# Side-chain swaps in a nanobody against a RelE/ParE family toxin

## The starting design

The starting nanobody is: QVQLQESGGGLVQPGGSLRLSCAASGLTFDVVQYGWFRQAPGKEREFVAMIGPSDGDTDYADSVKGRFTISRDNGKNTVYLQMDSLKPEDTAVYYCAAQLYLGRRDGRIRFYISWGQGTQVTVSS

Its target is a type II toxin-antitoxin system RelE/ParE family toxin from Aequorivita, or possibly one domain of it: MDFNLEFSREADIEFNTIDCFFCAIGVGARFHKDFHLQMMRIQSNPFQFQVRYGDIRIVHLKDFKYSIHYNVVNETITVLRILNQHQSY

Predicted structure:
């Protein structure tokens, strides 16, 4: 089953901010690779990751201390937030 | 409409090799990366390998590092997975995937992943 994936406005801002920071310190390519790998994992089976709060599921990046918070409604995956793992939600 | 067609699966003995191919057509959006995933009976679909816009931008699952090599032929819009030193635990349906960037709509970034129909790889002792 194919799922559409989109970002919330908050996640779009967060992604661009984080991407800009990592590009500025020379690890942007590594961040992009890790982030998009986790997105491909989400889209391959969005239900493989346990619901953590509300209807929200969380995937952690492999090499960076950030997490992707998303939900699934119908056939759409929405990335809601991209948060530093030290931040409480 | 993007279409992905896998080929090259089959039956092979342990220690053998196979080369999977994935032909992409209908590409009207930028491809962020291609990937190979696999699913054994009763298991979740798992990541195998991925390749970005250039040949050097690759990553592999730990279980296949050193045995599998992903590559692409940009002139043919084709992605390959060379599988060497095959083991019975590599038995699975292998899926090609393309992650597409669809641009922005109403301030939201949109991505789409297109999947192939899969090709069976069976490694029997």
């Amino acid at each position: 089953m194919d799922f559409n994936l989109e970002f919330s406005r908050e996640a779009d801002i967060e992604f661009n901010t984080i991407d800009c920071f990592f590009c500025a310190i020379g690890v942007g390519a590594r961040f992009h690779k890790d982030f998009h790998l986790q997105m491909m994992r989400i889209q391959s089976n969005p239900f493989q990751f346990q619901v953590r709060y509300g209807d929200i599921r969380i995937v952690h990046l492999k090499d960076f201390k950030y997490s992707i918070h998303y939900n699934v409604v119908n056939e759409t995956i929405t990335v809601l937030r991209i948060l530093n793992q030290h931040q409480s939600y | 409409q993007v279409q992905l067609q896998e080929s090259g699966g089959g039956l092979v003995q342990p220690g053998g090799s196979l080369r999977l191919s994935c032909a992409a057509s209908g590409l009207t959006f930028d491809v962020v990366q291609y990937g190979w995933f696999r699913q054994a009976p009763g298991k979740e679909r798992e990541f195998v390998a991925m390749i970005g816009p250039s040949d050097g931008d690759t990553d592999y699952a730990d279980s296949v590092k050193g045995r599998f090599t992903i590559s692409r032929d940009n002139g043919k819009n084709t992605v390959y997975l060379q599988m060497d030193s095959l083991k019975p635990e590599d038995t699975a349906v292998y899926y090609c995937a393309a992650q597409l960037y669809l641009g922005r709509r109403d301030g939201r970034i949109r991505f789409y992943i297109s999947w192939g129909q899969g090709t069976q790889v069976t490694v029997s002792s």

Numbering runs sequentially along each chain, not by an antibody scheme. Every structure and effect on binding here is a prediction, presumably a sensible one, and nothing has been measured.

The binder's CDR3 runs along a target strand, with Ile109 and Phe111 forming backbone hydrogen bonds to target Phe7 and Leu5. Binder Arg104 and Arg108 make salt bridges to target Asp12 and Glu6. All three CDRs and several framework residues cover the target helix running through Lys33, His36, Leu37, Met40 and Ser44.

Each candidate is built on, and compared with, the working design, meaning the best so far.

## Asp57→Tyr and Arg104→Lys

Binder Asp57 in CDR2 only grazes target Lys33, while Arg104 in CDR3 pairs with target Asp12. Swapping both is computed to be unfavorable. No reliable pose emerges, and this candidate alone cannot show which swap is responsible.

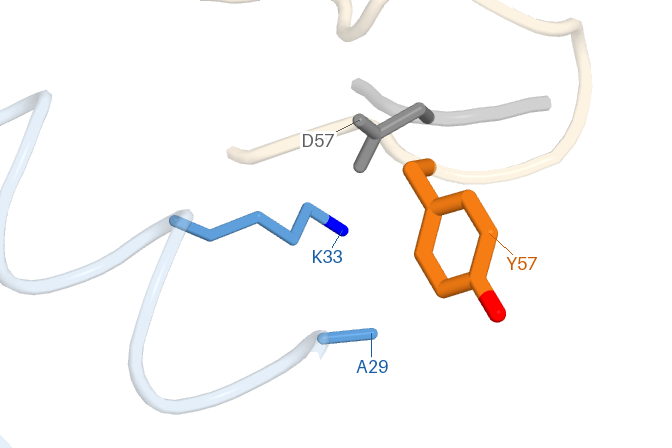
Asp57→Tyr near target Ala29 and Lys33, with the old side chain gray, the new one orange and target residues blue. Throughout, dashed lines are the polar contacts of just the one model drawn; the text counts only contacts that most of the models share.

## Asp59→Gln

In CDR2, Asp59 rests against target Lys33. Glutamine is computed to be neutral, so the working design keeps aspartate. The amide retains that contact and hydrogen-bonds to the lysine's backbone, but binder Arg108 leaves target Phe7, perhaps offsetting the gain.

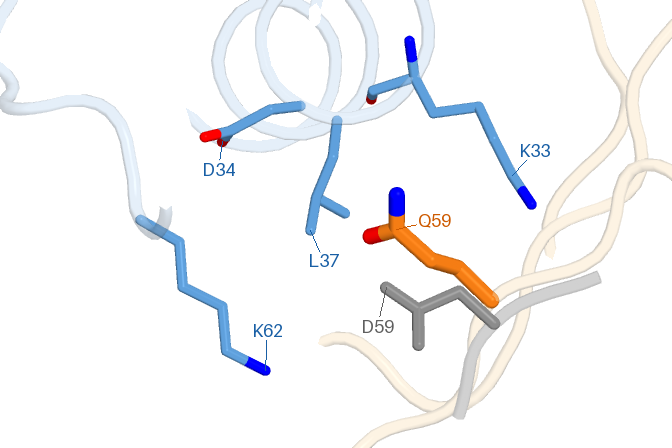
Asp59→Gln with target Lys33, Asp34, Leu37 and Lys62.

## Phe111→Val

The binder's Phe111 ring sits among target Leu5, Phe7, His36 and Met39. Valine is computed to be unfavorable here, and its placement is uncertain. A short, branched side chain probably cannot fill this largely hydrophobic space between strand and helix.

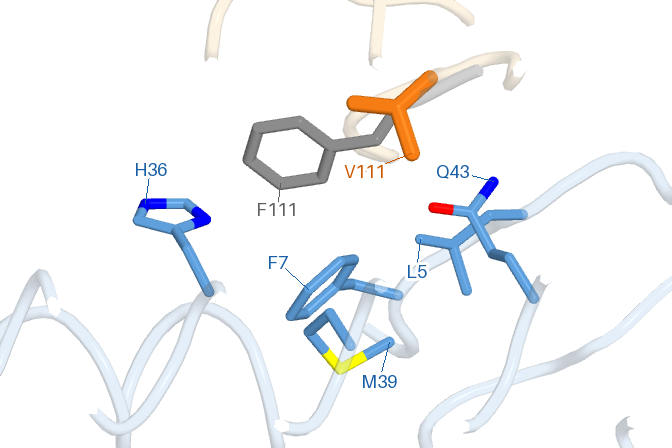
Phe111→Val among target Leu5, Phe7, His36 and Met39.

## Arg104→Lys

This swap alone replaces the arginine that pairs with target Asp12. It is computed to make little difference and is not kept. Lysine preserves the salt bridge, suggesting that either positive group serves, and pointing to Asp57→Tyr as the likelier liability in the first candidate.

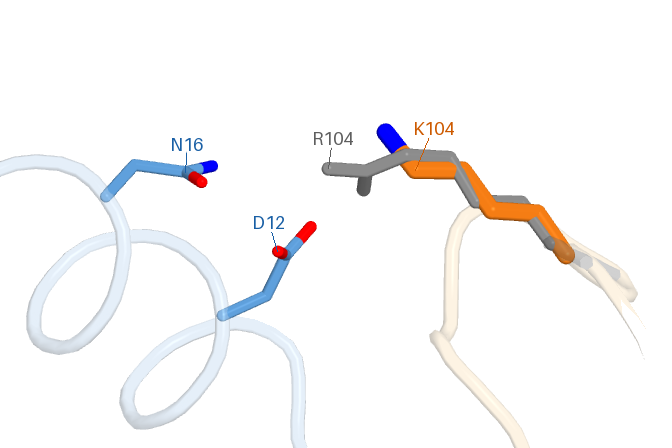
Arg104→Lys beside target Asp12 and Asn16.

## Arg110→Phe

Arg110 in CDR3 makes only glancing contact with target Leu5 and Glu6. The phenylalanine candidate is computed to be unfavorable and has no dependable pose. The sparse contacts explain little, though a positive charge may suit the nearby acidic glutamate.

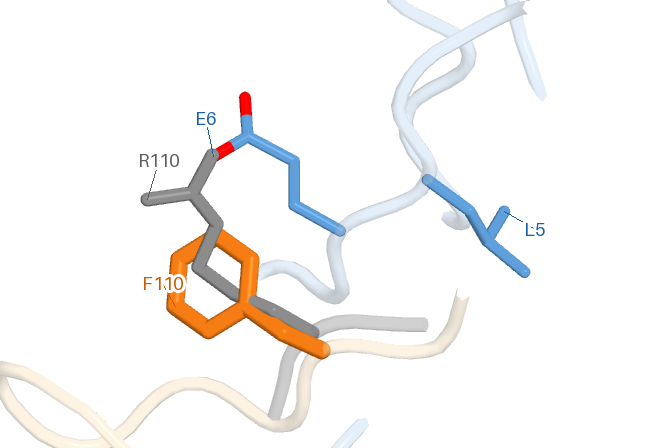
Arg110→Phe beside target Leu5 and Glu6.

## Gly35→Thr

Gly35 in CDR1 lies just within reach of target Met40. Adding threonine's side chain is computed to be unfavorable, and the complex cannot be modelled with confidence. Glycine may leave room that the methionine needs.

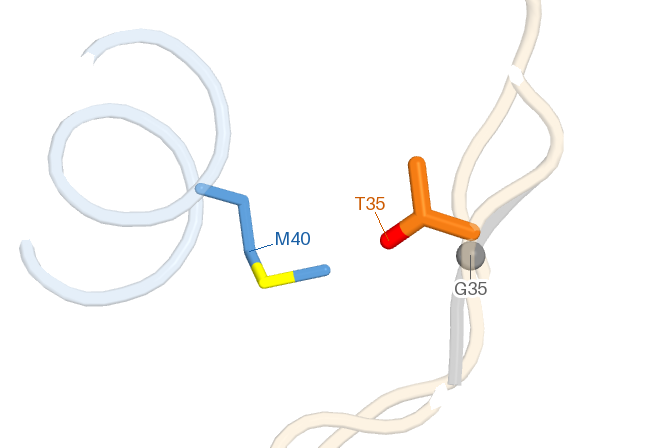
Gly35→Thr next to target Met40.

## Arg110→Pro

Binder Arg110, skimming target Leu5 and Glu6, lies between the two residues that pair with the target strand. Proline is computed to be unfavorable, with no trustworthy pose. Like phenylalanine it removes the charge, and its ring may also distort the paired backbone.

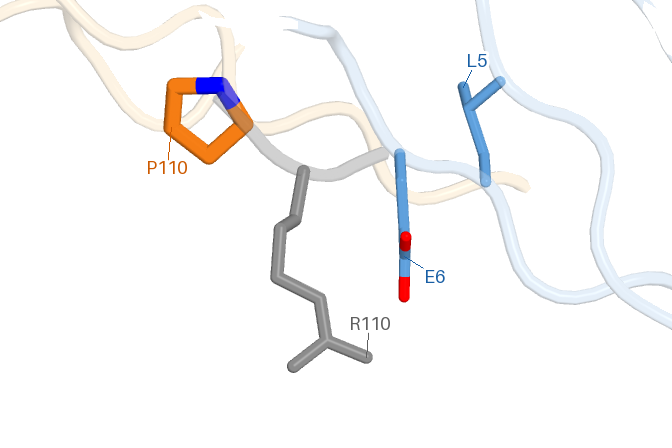
Arg110→Pro alongside target Leu5 and Glu6.

## Met50→Phe and Asp57→Trp

In CDR2, Met50 leans on target Leu37 and Asp57 brushes target Lys33. Together these swaps are computed to be unfavorable. The binding arrangement is unresolved; the large rings might crowd the target helix, but neither can be blamed separately.

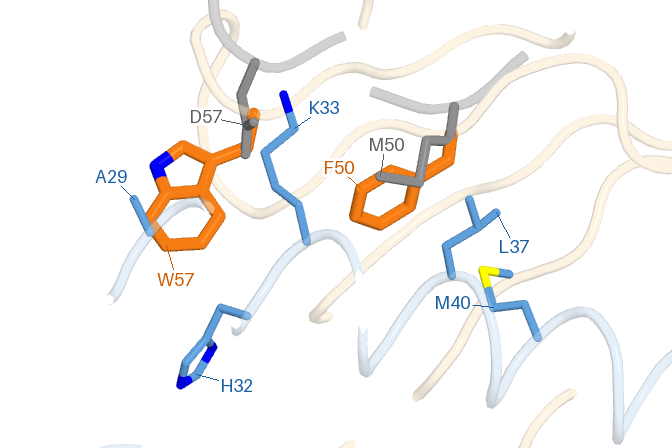
Met50→Phe and Asp57→Trp with target Ala29, His32, Lys33, Leu37 and Met40.

## Arg108→Gly

Arg108 in CDR3 forms a salt bridge with target Glu6 and touches target Phe7. Removing its side chain is computed to be unfavorable and leaves the pose in doubt. Glycine cannot pair charges and probably loosens the loop too.

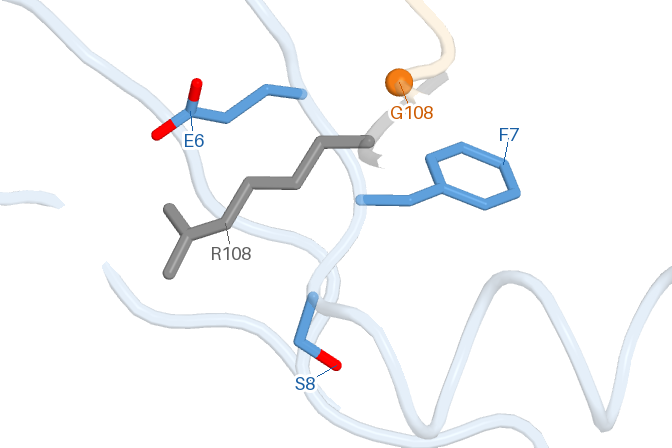
Arg108→Gly laid onto the earlier design's pose, near target Glu6, Phe7 and Ser8.

## Gly35→Asn and Phe111→Leu

Binder Gly35 scarcely meets target Met40, while binder Phe111 nestles among target Leu5, Phe7, His36 and Met39. This candidate is computed to be unfavorable and lacks a convincing pose. Crowding at one position, loss of the ring at the other, or both would fit the earlier single swaps.

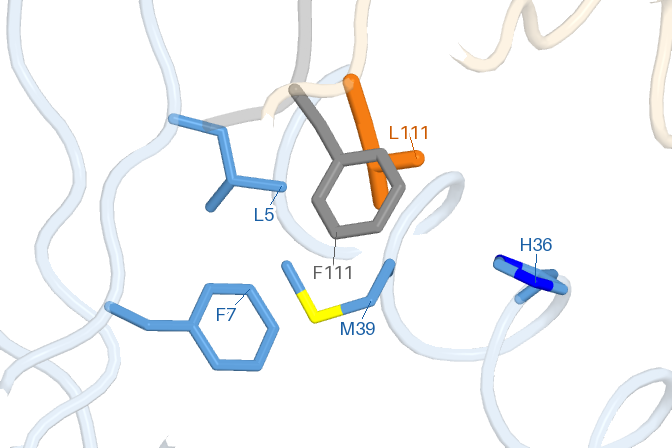
Phe111→Leu among target Leu5, Phe7, His36 and Met39.

## Gly52→Met and Phe111→Tyr

Gly52 in CDR2 has no consistent target contact, and binder Phe111 lies against target Leu5, Phe7, His36 and Met39. The pair is computed to be strongly favorable, and both swaps enter the working design.

Met52 now reaches target Lys33, while Tyr111 keeps the backbone hydrogen bond and the ring's neighbors. Binder Arg108 loses its contact with target Phe7. Methionine may shelter the lysine's hydrocarbon stem while tyrosine preserves the aromatic fit, but their contributions cannot be separated.

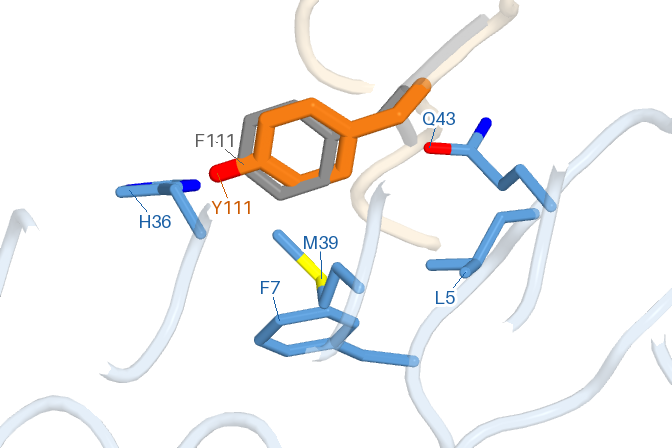
Phe111→Tyr with target Leu5, Phe7, His36, Met39 and Gln43.

## Arg104→Ser

Binder Arg104 still pairs with target Asp12. Serine is computed to be strongly unfavorable, and no pose can be trusted. Short and uncharged, it cannot make the salt bridge that lysine preserves, which probably explains the difference.

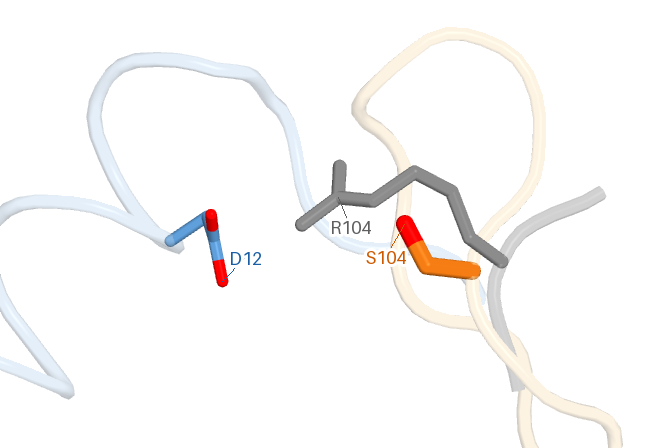
Arg104→Ser facing target Asp12.

## Ala97→Leu

At the base of CDR3, Ala97 has marginal contact with target Met40. Enlarging it is computed to be strongly unfavorable, with the binder's placement unclear. As at binder position 35, there may be little spare room near this methionine.

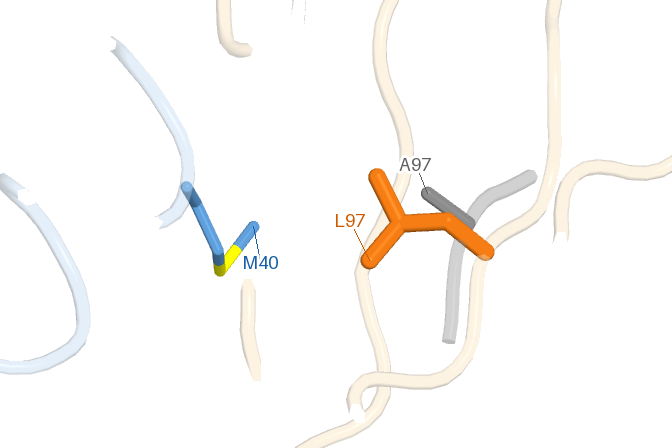
Ala97→Leu next to target Met40.

## Ile109→Lys

Ile109 in CDR3 pairs with the backbone of target Phe7 and rests against target Asp12. Lysine is computed to be favorable and joins the working design.

It keeps the backbone bond, lies along target Phe7, and adds a salt bridge to target Asp12 and a hydrogen bond to target Asn16. A long stem with a charged tip seems to suit this boundary between greasy and polar surface. Binder Arg108 also gains a hydrogen bond to the target Phe7 backbone, while binder Arg110 loses a salt bridge it had acquired with target Glu6.

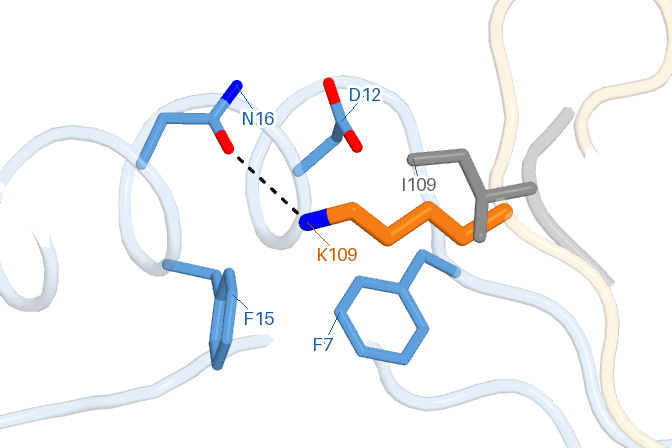
Ile109→Lys with target Phe7, Asp12, Phe15 and Asn16.

## Tyr112→Arg

Tyr112 in CDR3 touches and hydrogen-bonds to target Asp2. The swap is computed to be favorable and is carried forward. Arginine forms a salt bridge with that aspartate and a hydrogen bond to target Asn4, and binder Gln99 gains contact with target Met40. Complementary charge is the likely benefit.

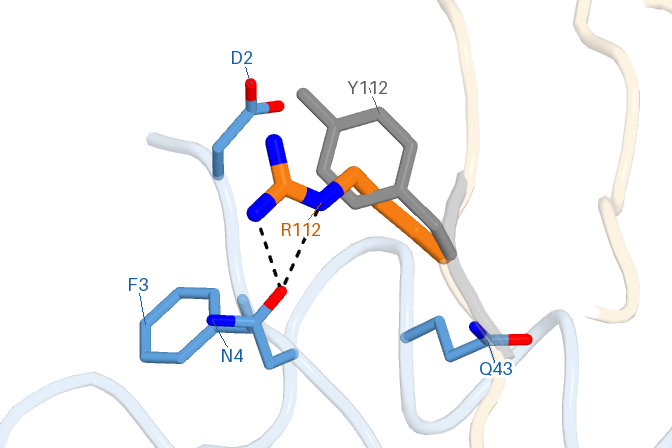
Tyr112→Arg near target Asp2, Phe3, Asn4 and Gln43.

## Arg112→Trp

Binder Arg112 engages target Asp2 and Asn4. Tryptophan in its place is computed to be strongly unfavorable. The ring finds no lasting partner, and binder Gln99, Arg108 and Lys109 also lose contacts. Bulk apparently cannot replace the polar interactions.

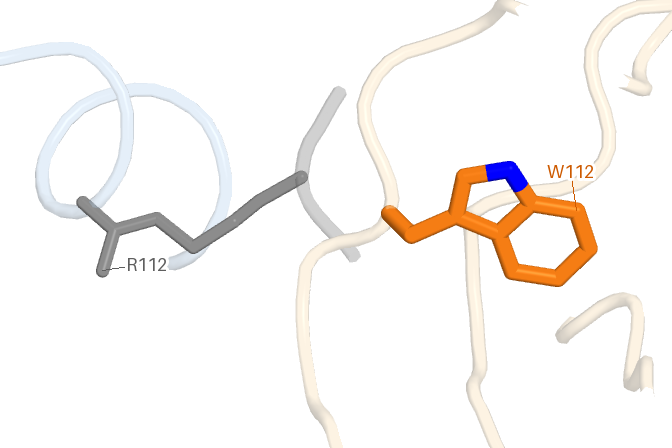
Arg112→Trp, with the old binder laid onto the new pose and no target residue close enough to draw.

## Lys109→Arg and Tyr111→Asp

Binder Lys109 contacts target Phe7 and Asn16, and binder Tyr111 sits against target Leu5, Phe7 and Met39. The combination is computed to be strongly unfavorable. Both backbone bonds survive, but Arg109 misses target Asn16, and Asp111 touches only target Leu5. Placing a charge in a hydrophobic site is a plausible cause, though neither swap is isolated.

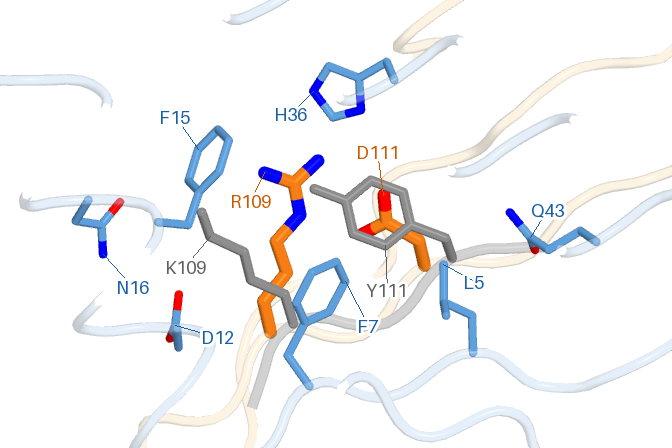
Lys109→Arg and Tyr111→Asp with target Leu5, Phe7, Asp12, Asn16 and His36.

## Val32→Phe and Arg104→Tyr

Val32 in CDR1 touches target His36, and binder Arg104 bridges to target Asp12. This candidate is computed to be strongly unfavorable. Phe32 still meets the histidine, but Tyr104 hardly reaches the aspartate. The lost salt bridge is the likely cost, as with serine, although Phe32 may contribute.

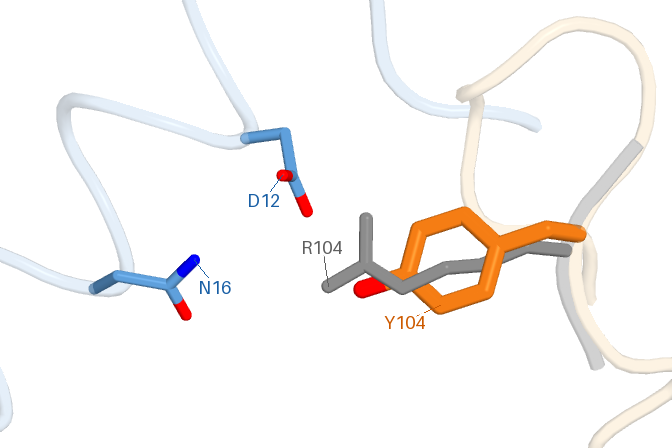
Arg104→Tyr beside target Asp12 and Asn16.

## Phe29→Ser

Phe29 in CDR1 makes no persistent contact with the target. Serine is computed to be about neutral and is not adopted. It also stays off the interface, which probably explains the indifference, although binder Gln99 slips from target Met40.

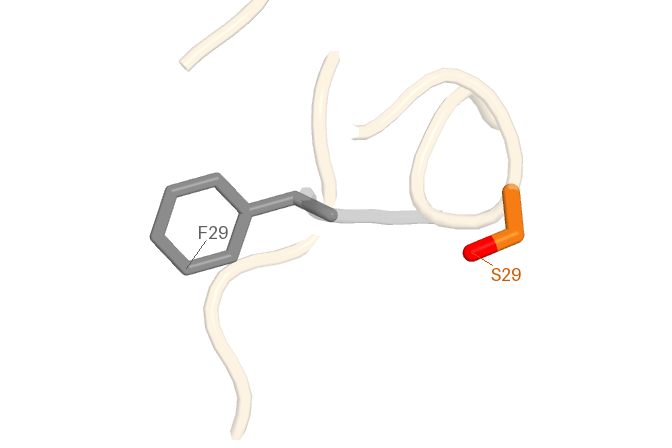
Phe29→Ser, with the old binder laid onto the new pose and no target residue near enough to show.

## The final design

The best design overall carries Gly52→Met, Ile109→Lys, Phe111→Tyr and Tyr112→Arg: QVQLQESGGGLVQPGGSLRLSCAASGLTFDVVQYGWFRQAPGKEREFVAMIMPSDGDTDYADSVKGRFTISRDNGKNTVYLQMDSLKPEDTAVYYCAAQLYLGRRDGRKRYRISWGQGTQVTVSS

Relative to the start, these swaps together are computed to be strongly favorable, and the interface is predicted with confidence.

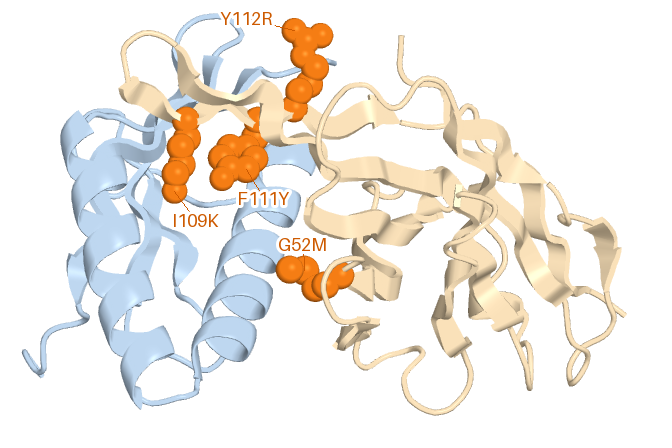
The whole final complex, with the target pale blue, the binder pale orange and side chains that differ from the start as orange spheres.

## What this target wants

The predictions favor a CDR3 whose backbone pairs with target Leu5 and Phe7, with an aromatic ring at binder position 111 between strand and helix. Around it they favor positive side chains: arginine or lysine at 104 for target Asp12, arginine at 108 for target Glu6, and arginine at 112 for target Asp2 and Asn4. Lysine at 109 reaches target Asn16, though its salt bridge to target Asp12 does not persist in the final model.

Along the target helix, binder Val32, Gln33, Phe37, Phe47, Gln99, Ile113 and Trp115 supply hydrophobic surface and hydrogen bonds. CDR2 surrounds target Lys33, including through Met52, whose predicted benefit is seen only together with Tyr111.

On the binder, the predictions argue against enlarging Gly35 or Ala97 near target Met40, putting small or acidic residues at 111, and removing the positive charge at 104, 108, 110 or 112. Large aromatics at 57 also look best avoided, though that evidence comes only from paired swaps.